The target was the TipAS antibiotic-recognition domain-containing protein from Mycobacteriaceae, possibly a single domain of it: MLRLLRDGVAADDPETFAVLDDDLALQRKLWSPDKASYIALAEALQEPSDLRSHYDAQDPRLAGYLREAMLAYANTRMQ

The starting binder was an antibody Fv: VH: EVQLVESGGGLVQPGGSLRLSCAASGFSIEFIFMHWVRQAPGKGLEWVAVIFPLDGKTAYADSVKGRFTISADTSKNTAYLQMNSLRAEDTAVYYCARNNFGFPGLLAYWGQGTLVTVSS VL: DIQMTQSPSSLSASVGDRVTITCRASQDIDYMLAWYQQKPGKAPKLLIYSASTLQSGVPSRFSGSGSGTDFTLTISSLQPEDFATYYCQQGDEYPLTFGQGTKVEIK

The two are predicted to dock like this:
Amino acid sequence: MLRLLRDGVAADDPETFAVLDDDLALQRKLWSPDKASYIALAEALQEPSDLRSHYDAQDPRLAGYLREAMLAYANTRMQ
Amino acid sequence: EVQLVESGGGLVQPGGSLRLSCAASGFSIEFIFMHWVRQAPGKGLEWVAVIFPLDGKTAYADSVKGRFTISADTSKNTAYLQMNSLRAEDTAVYYCARNNFGFPGLLAYWGQGTLVTVSS
Amino acid sequence: DIQMTQSPSSLSASVGDRVTITCRASQDIDYMLAWYQQKPGKAPKLLIYSASTLQSGVPSRFSGSGSGTDFTLTISSLQPEDFATYYCQQGDEYPLTFGQGTKVEIK
């Protein structure tokens, strides 16, 4: 995801959705979120937390970019 | 600072019940996979249960299904393990653990453990 | 359920030795594998996740390799503080399962 952000790829681009597809595929045996849960997680990334700090340390724009990608993914690919 | 503190262990008779608590600090448990893992004296590690508080979904080891219930109270930032119909083989140190970011099943942070002894 | 088989069950080695511990999964777990160190009376400590990624704060003498079913933990130069029991664990599906452990004793 960080590479796509730095390359200027739009958050709703098929490339960001492919990364999210891969992430969800790796987790699907342990966690298969519905749309509401995925949206809730995307919004939680904006709150101050260790998770937010993890993303901010890589790039201060990354948490916001990830939120936008996850919201777009949820609204177009999930129920 | 991430911290997990277990409590509620003790001595109990077979068939008895206990409730363990895992008080978390330095993060919100709402978006974290919270696990219980146990270790019988002199034995290896055995995964017991998981909860993801955001959606309330749980999973259990076969050895505890129907007897143990994992739960979470996000307002208290605490996970629980209700243990019913306890058996001698449930004697163990019980650890609370949380996942590593991006890996629901890989356990980055562990509490100190609480001892449960099931004996006549 | 995915069975995790560690080898050896125990070993003795001298300070400075290269130590190798193996872990075999009963089915393909991709790279959803962690290695833990546990010292007597203490909680396990995550050393390596995703088969090969070193956890922050873990000395670089620890390394992990493998994918699929066969995994290896290596300590390149054993130190006195590395006396412990080591566990592999699959995080691919429930129930999460651990190897039986490998006890490392310093000669």

Binder residues carry H: for the heavy chain or L: for the light, numbered sequentially along each chain; target residues have no prefix. The site was mostly helical and largely hydrophobic. The heavy chain lay against Gln27, Leu30, Ser37, Ala40, Leu41, Ala44, Asp50, Leu51 and the loop residue Trp31, while the light chain met Leu26, Lys29 and Leu30.

Nothing was tested at the bench: all structures and binding effects came from a model. Each design was built on and compared with the reference, the best design up to that point.

## Design 1

The binder was changed by H:Asp55 to Tyr, L:Tyr31 to Asp and L:Tyr94 to Phe. The predicted result was greatly impaired binding. H:Asp55 had grazed Trp31 and Ser37, L:Tyr31 had rested on Leu26, and L:Tyr94 had lain against Leu30, hydrogen-bonding to its backbone. The variant could not be placed reliably, so its contacts offered no explanation.

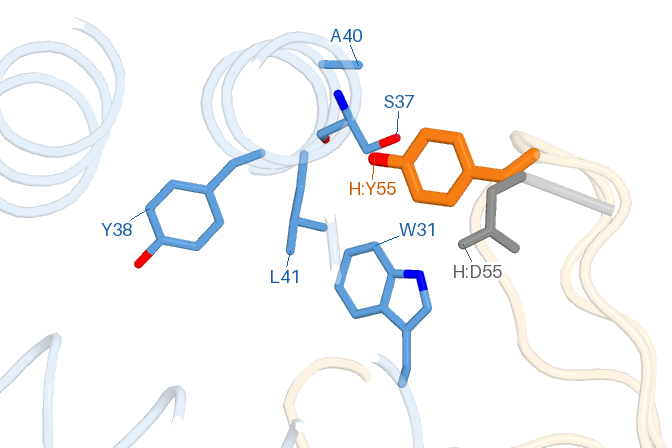
H:Asp55 to Tyr near Trp31 and Ser37, with the old side chain gray, the new one orange and target residues blue. Each close-up shows one of several predicted models, with close polar atoms joined by dashes; the text counts only contacts that most of the models share.

## Design 2

The variant with H:Ile32 to Phe, H:Phe101 to Pro and H:Gly102 to Leu was predicted to bind more strongly. H:Gly102 had only brushed Gln27, whereas leucine reached His54 and Tyr55. H:Pro101 kept the phenylalanine's contact with Leu51 but not Asp50, and H:Phe31 lost Leu41. Neither residue at H:32 engaged the target steadily. New hydrophobic packing and a stiffer CDR-H3 may have helped, though neither was isolated. This became the reference.

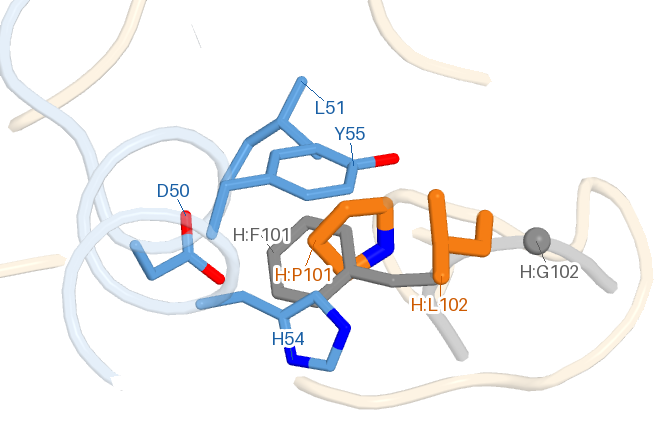
H:Phe101 to Pro and H:Gly102 to Leu beside Asp50, Leu51, His54 and Tyr55.

## Design 3

Predicted affinity went up with H:Met34 to Ile, H:Asp55 to Ala and H:Asn100 to Val. At H:55, a hydrogen bond to Trp31 gave way to nonpolar packing on it. H:Val100 newly grazed His54, and H:34 still had no steady contact. H:Phe32 gained Leu51, H:Leu54 gained Leu41 and H:Pro101 gained His54, while L:Glu93 left Lys29. Together the replacements seemed to seat the heavy chain more snugly, and all were carried forward.

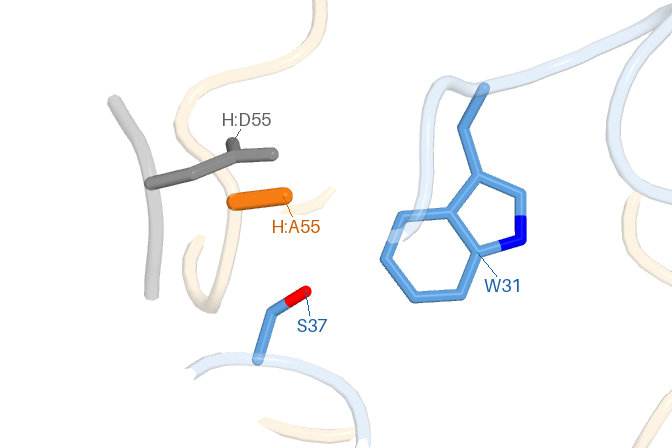
H:Asp55 to Ala beside Trp31 and Ser37.

## Design 4

Replacing L:Asp30 with Ile had no net effect on predicted binding. Both side chains only skimmed Leu26, so the added hydrophobicity apparently found little to bury. H:Phe52 gained Leu41 while H:Phe32 lost Leu51, and the reference stood.

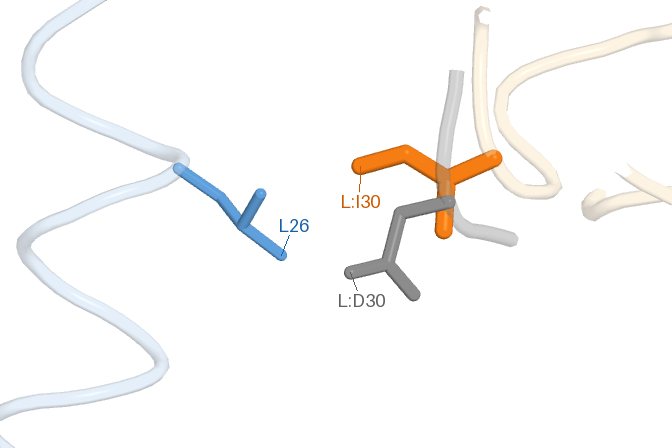
L:Asp30 to Ile next to Leu26.

## Design 5

The variant with H:Phe32 to Tyr, L:Tyr49 to Pro and L:Glu93 to Asp was expected to bind less strongly. Packing on Leu51 faded to a light touch at H:32, and framework position L:49 lost its slight contact with His54. L:Asp93 lay against Lys29, where glutamate had brushed Leu30. A hydroxyl near a leucine, or a proline in a framework strand, could explain the decline. None was kept.

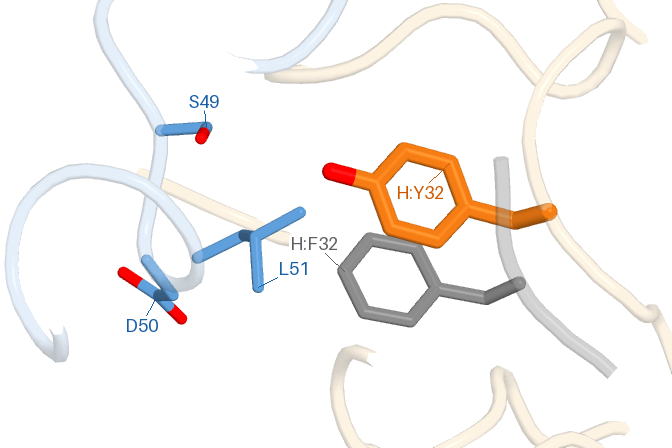
H:Phe32 to Tyr near Ser49, Asp50 and Leu51.

## Design 6

Predicted affinity fell sharply with H:Phe52 to Leu, H:Ala55 to Ser and L:Asp30 to Glu. H:Leu52 still met Trp31, but H:Ser55 only grazed Trp31 and Ser37, and H:Leu54 lost Ala40 and Leu41. L:30 stayed at the edge of Leu26. Losing a ring and adding a hydroxyl may have loosened the hydrophobic fit of CDR-H2. The reference was unchanged.

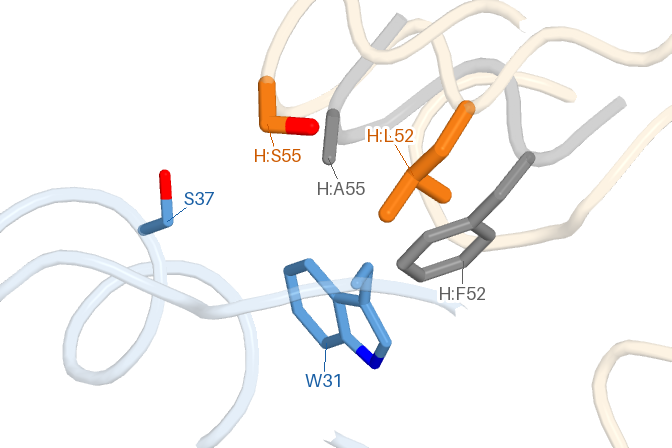
H:Phe52 to Leu and H:Ala55 to Ser beside Trp31 and Ser37.

## Design 7

With H:Ala55 to Asn, H:Pro104 to Phe and L:Met32 to Arg, modelled binding was severely impaired. The old residues had rested on Trp31, on Gln27 and Leu30, and on Leu26, respectively. No dependable pose emerged. Extra bulk or polarity at these largely nonpolar contacts was a plausible cause, and the design was dropped.

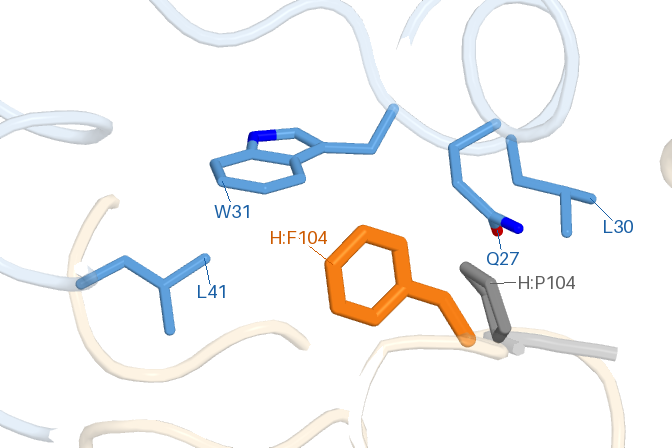
H:Pro104 to Phe among Gln27, Leu30, Trp31 and Leu41.

## Design 8

The variant with H:Phe27 to Leu, L:Tyr49 to Arg and L:Tyr94 to Phe was predicted to bind far less strongly. L:Phe94 still lay on Leu30 but lacked the hydroxyl for the backbone hydrogen bond. Faint contacts of H:27 with Asp50 and L:49 with His54 vanished, H:Phe32 lost Leu51, and H:Pro101 lost His54. The missing hydrogen bond was one suspect among several. The reference stood.

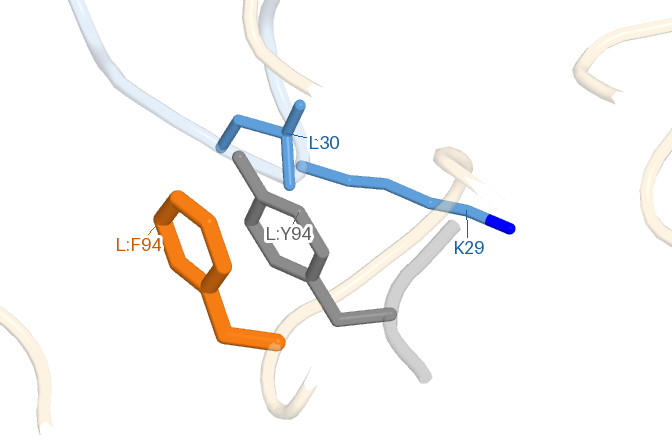
L:Tyr94 to Phe beside Lys29 and Leu30.

## Design 9

Predicted affinity rose with H:Phe103 to Lys. The phenylalanine had made no steady contact, whereas lysine formed a salt bridge with Asp23. H:Phe52 also gained Leu41, and L:Tyr31 regained Leu26. This lone replacement suggested that a complementary charge served better here than an unengaged ring. It became the reference.

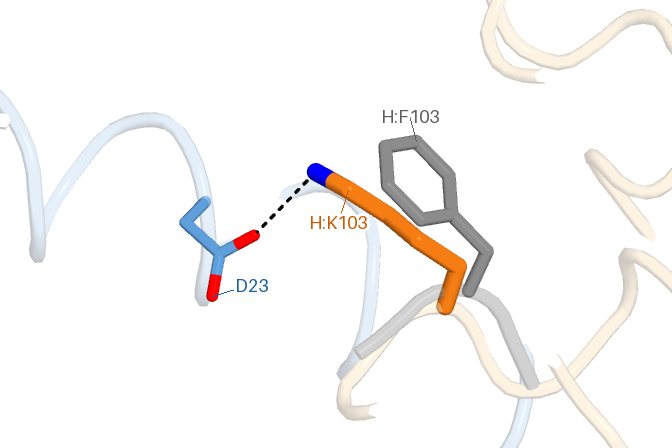
H:Phe103 to Lys near Asp23.

## Design 10

The binder received H:Leu54 to Val, H:Pro101 to Phe and H:Leu102 to His. A large loss of binding was predicted. The shorter valine kept Leu41 but lost Ser37 and Ala40. H:Phe101 met Leu51, His54 and Tyr55, as proline had. H:His102 hydrogen-bonded to Tyr55, where leucine had lightly touched a mostly nonpolar pocket including Leu41, Tyr55, Leu66 and Met70. The Asp23 salt bridge disappeared, as did H:Val2's contact with Asp50 and L:Asp30's with Leu26. The new bond evidently did not compensate, and nothing was kept.

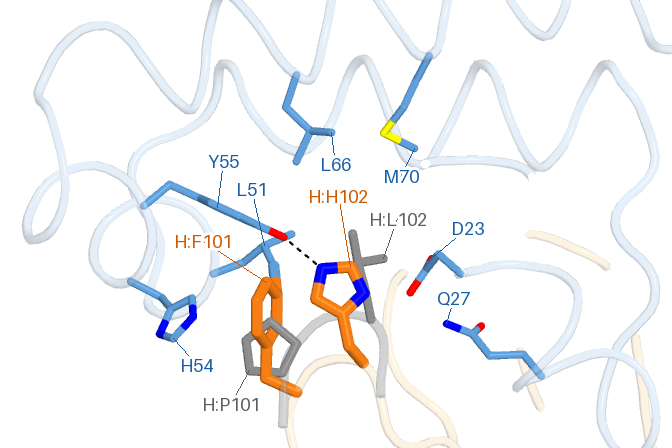
H:Leu102 to His and H:Pro101 to Phe among Asp23, Leu51, His54, Tyr55, Leu66 and Met70.

## Design 11

The H:Phe52 to Gly variant was expected to bind much more weakly. The ring had bridged Trp31 and Leu41, and glycine held neither. H:Leu54 also lost Leu41 and H:Ala55 lost Trp31, suggesting that the ring supported its neighbours. L:Glu93 gained a salt bridge to Lys29 as L:Asp92 lost its packing there. The phenylalanine stayed.

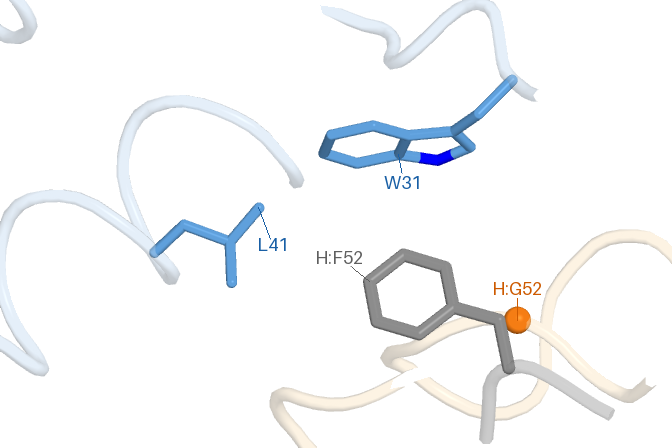
H:Phe52 to Gly beside Trp31 and Leu41.

## Design 12

Predicted affinity for H:Phe31 to Leu stayed about the same. Packing on Leu41 and Ala44 dwindled to a light touch, so this contact apparently contributed less than that of H:Phe52. The reference was retained.

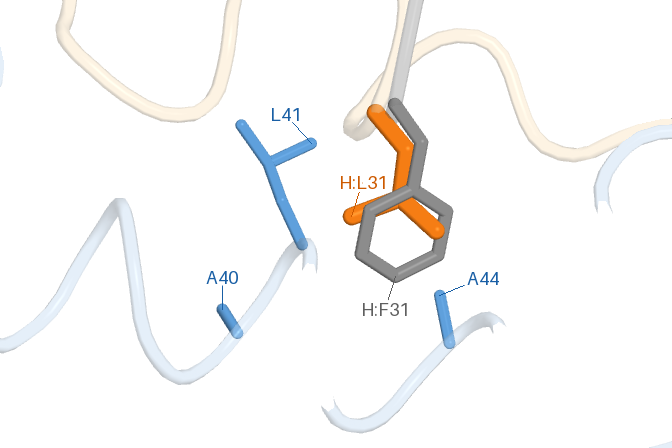
H:Phe31 to Leu near Ala40, Leu41 and Ala44.

## Design 13

Changing H:Phe33 to Trp, H:Phe52 to Leu and H:Pro104 to Ile greatly impaired modelled binding. H:Trp33 and H:Leu52 kept Trp31, but the leucine missed Leu41. H:Ile104 added Trp31 to proline's partners, Gln27 and Leu30. Meanwhile H:Ala55 lost Trp31, L:Met32 lost Leu26, and the Asp23 salt bridge broke. Crowding around Trp31 may have displaced these neighbours. The design was set aside.

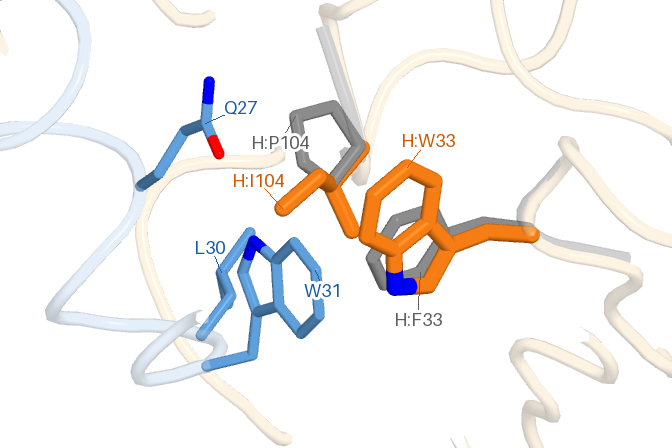
H:Pro104 to Ile and H:Phe33 to Trp near Gln27, Leu30 and Trp31.

## Design 14

The variant with H:Pro104 to Val, L:Tyr49 to Ser and L:Tyr94 to Val was predicted to bind far less strongly. It altered both residues that had held Leu30, plus one that had grazed His54. Weakening that grip on Leu30 was a possible cause, but the pose was too uncertain to tell. The reference stood.

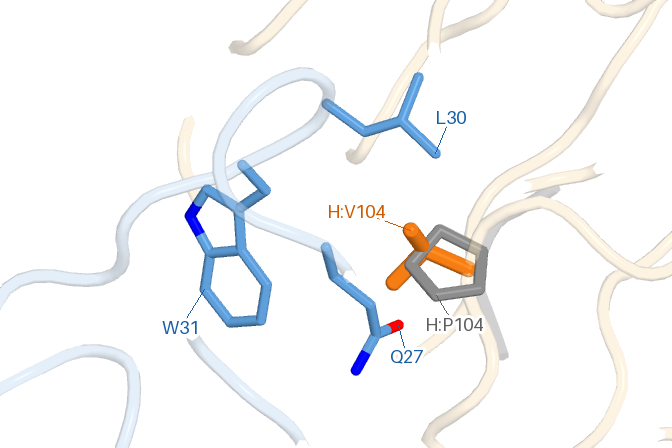
H:Pro104 to Val near Gln27, Leu30 and Trp31.

## Design 15

Predicted affinity was essentially unchanged by L:Tyr31 to Met. Tyrosine had rested on Leu26, while methionine made no steady contact. That packing seemed dispensable, perhaps because L:Met32 also covered Leu26. The replacement was not adopted.

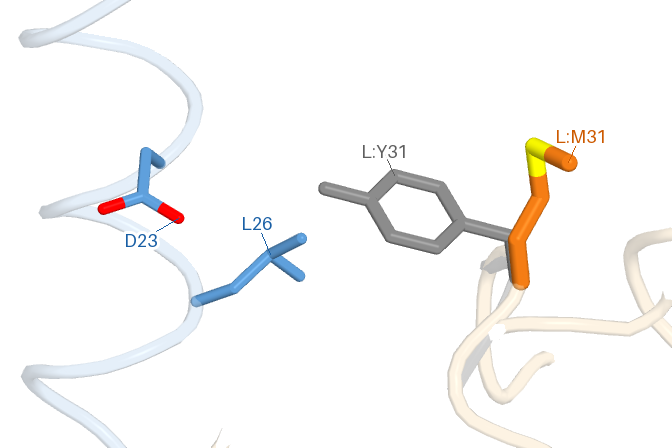
L:Tyr31 to Met near Asp23 and Leu26.

## Design 16

Replacing L:Asp30 with Glu had no net effect on computed binding. Both acids lay against Leu26, and the extra methylene apparently added little. This made the same replacement an unlikely cause of the decline in design 6. The reference stood.

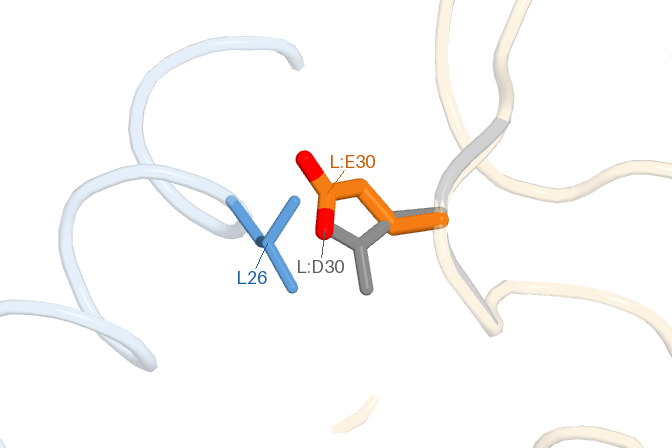
L:Asp30 to Glu next to Leu26.

## The resulting binder

Design 9 was the best overall, with a confidently modelled interface and far stronger predicted binding than the start. It carried H:Phe32, H:Ile34, H:Ala55, H:Val100, H:Pro101, H:Leu102 and H:Lys103, with the light chain unchanged.

Its sequences were: VH: EVQLVESGGGLVQPGGSLRLSCAASGFSIEFFFIHWVRQAPGKGLEWVAVIFPLAGKTAYADSVKGRFTISADTSKNTAYLQMNSLRAEDTAVYYCARNVPLKPGLLAYWGQGTLVTVSS VL: DIQMTQSPSSLSASVGDRVTITCRASQDIDYMLAWYQQKPGKAPKLLIYSASTLQSGVPSRFSGSGSGTDFTLTISSLQPEDFATYYCQQGDEYPLTFGQGTKVEIK

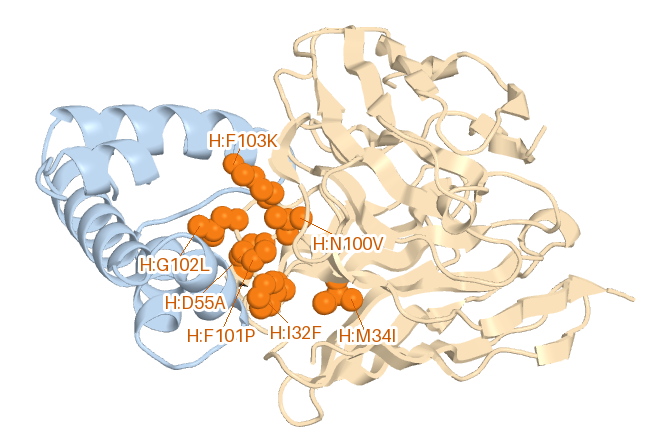
The whole final complex, with the target pale blue, the binder pale orange and the side chains that differ from the start as orange spheres.

## What the target wanted

The predictions favored a close hydrophobic fit flanked by complementary charges. Single replacements gave the clearest evidence: a large hydrophobic side chain at H:52, here phenylalanine, to span Trp31 and Leu41, and lysine at H:103 to pair with Asp23. The salt bridges of H:Arg98 to Asp50 and L:Asp92 to Lys29 were also present but never varied.

Combined replacements pointed, less firmly, to alanine at H:55 against Trp31, leucine at H:54 along Ser37, Ala40 and Leu41, and phenylalanine at H:32 on Leu51. They also favored H:Pro101 and H:Leu102 near His54 and Tyr55, with H:Pro104 and the hydrogen-bonding L:Tyr94 holding Leu30.

H:31, L:30 and L:31 tolerated the single replacements tried, without predicted gain. The main thing to avoid was stripping the side chain from H:52. Designs that added bulk or polarity around Trp31, or replaced H:Pro104, L:Tyr49 or L:Tyr94, also fared worse in the predictions, though always alongside other changes.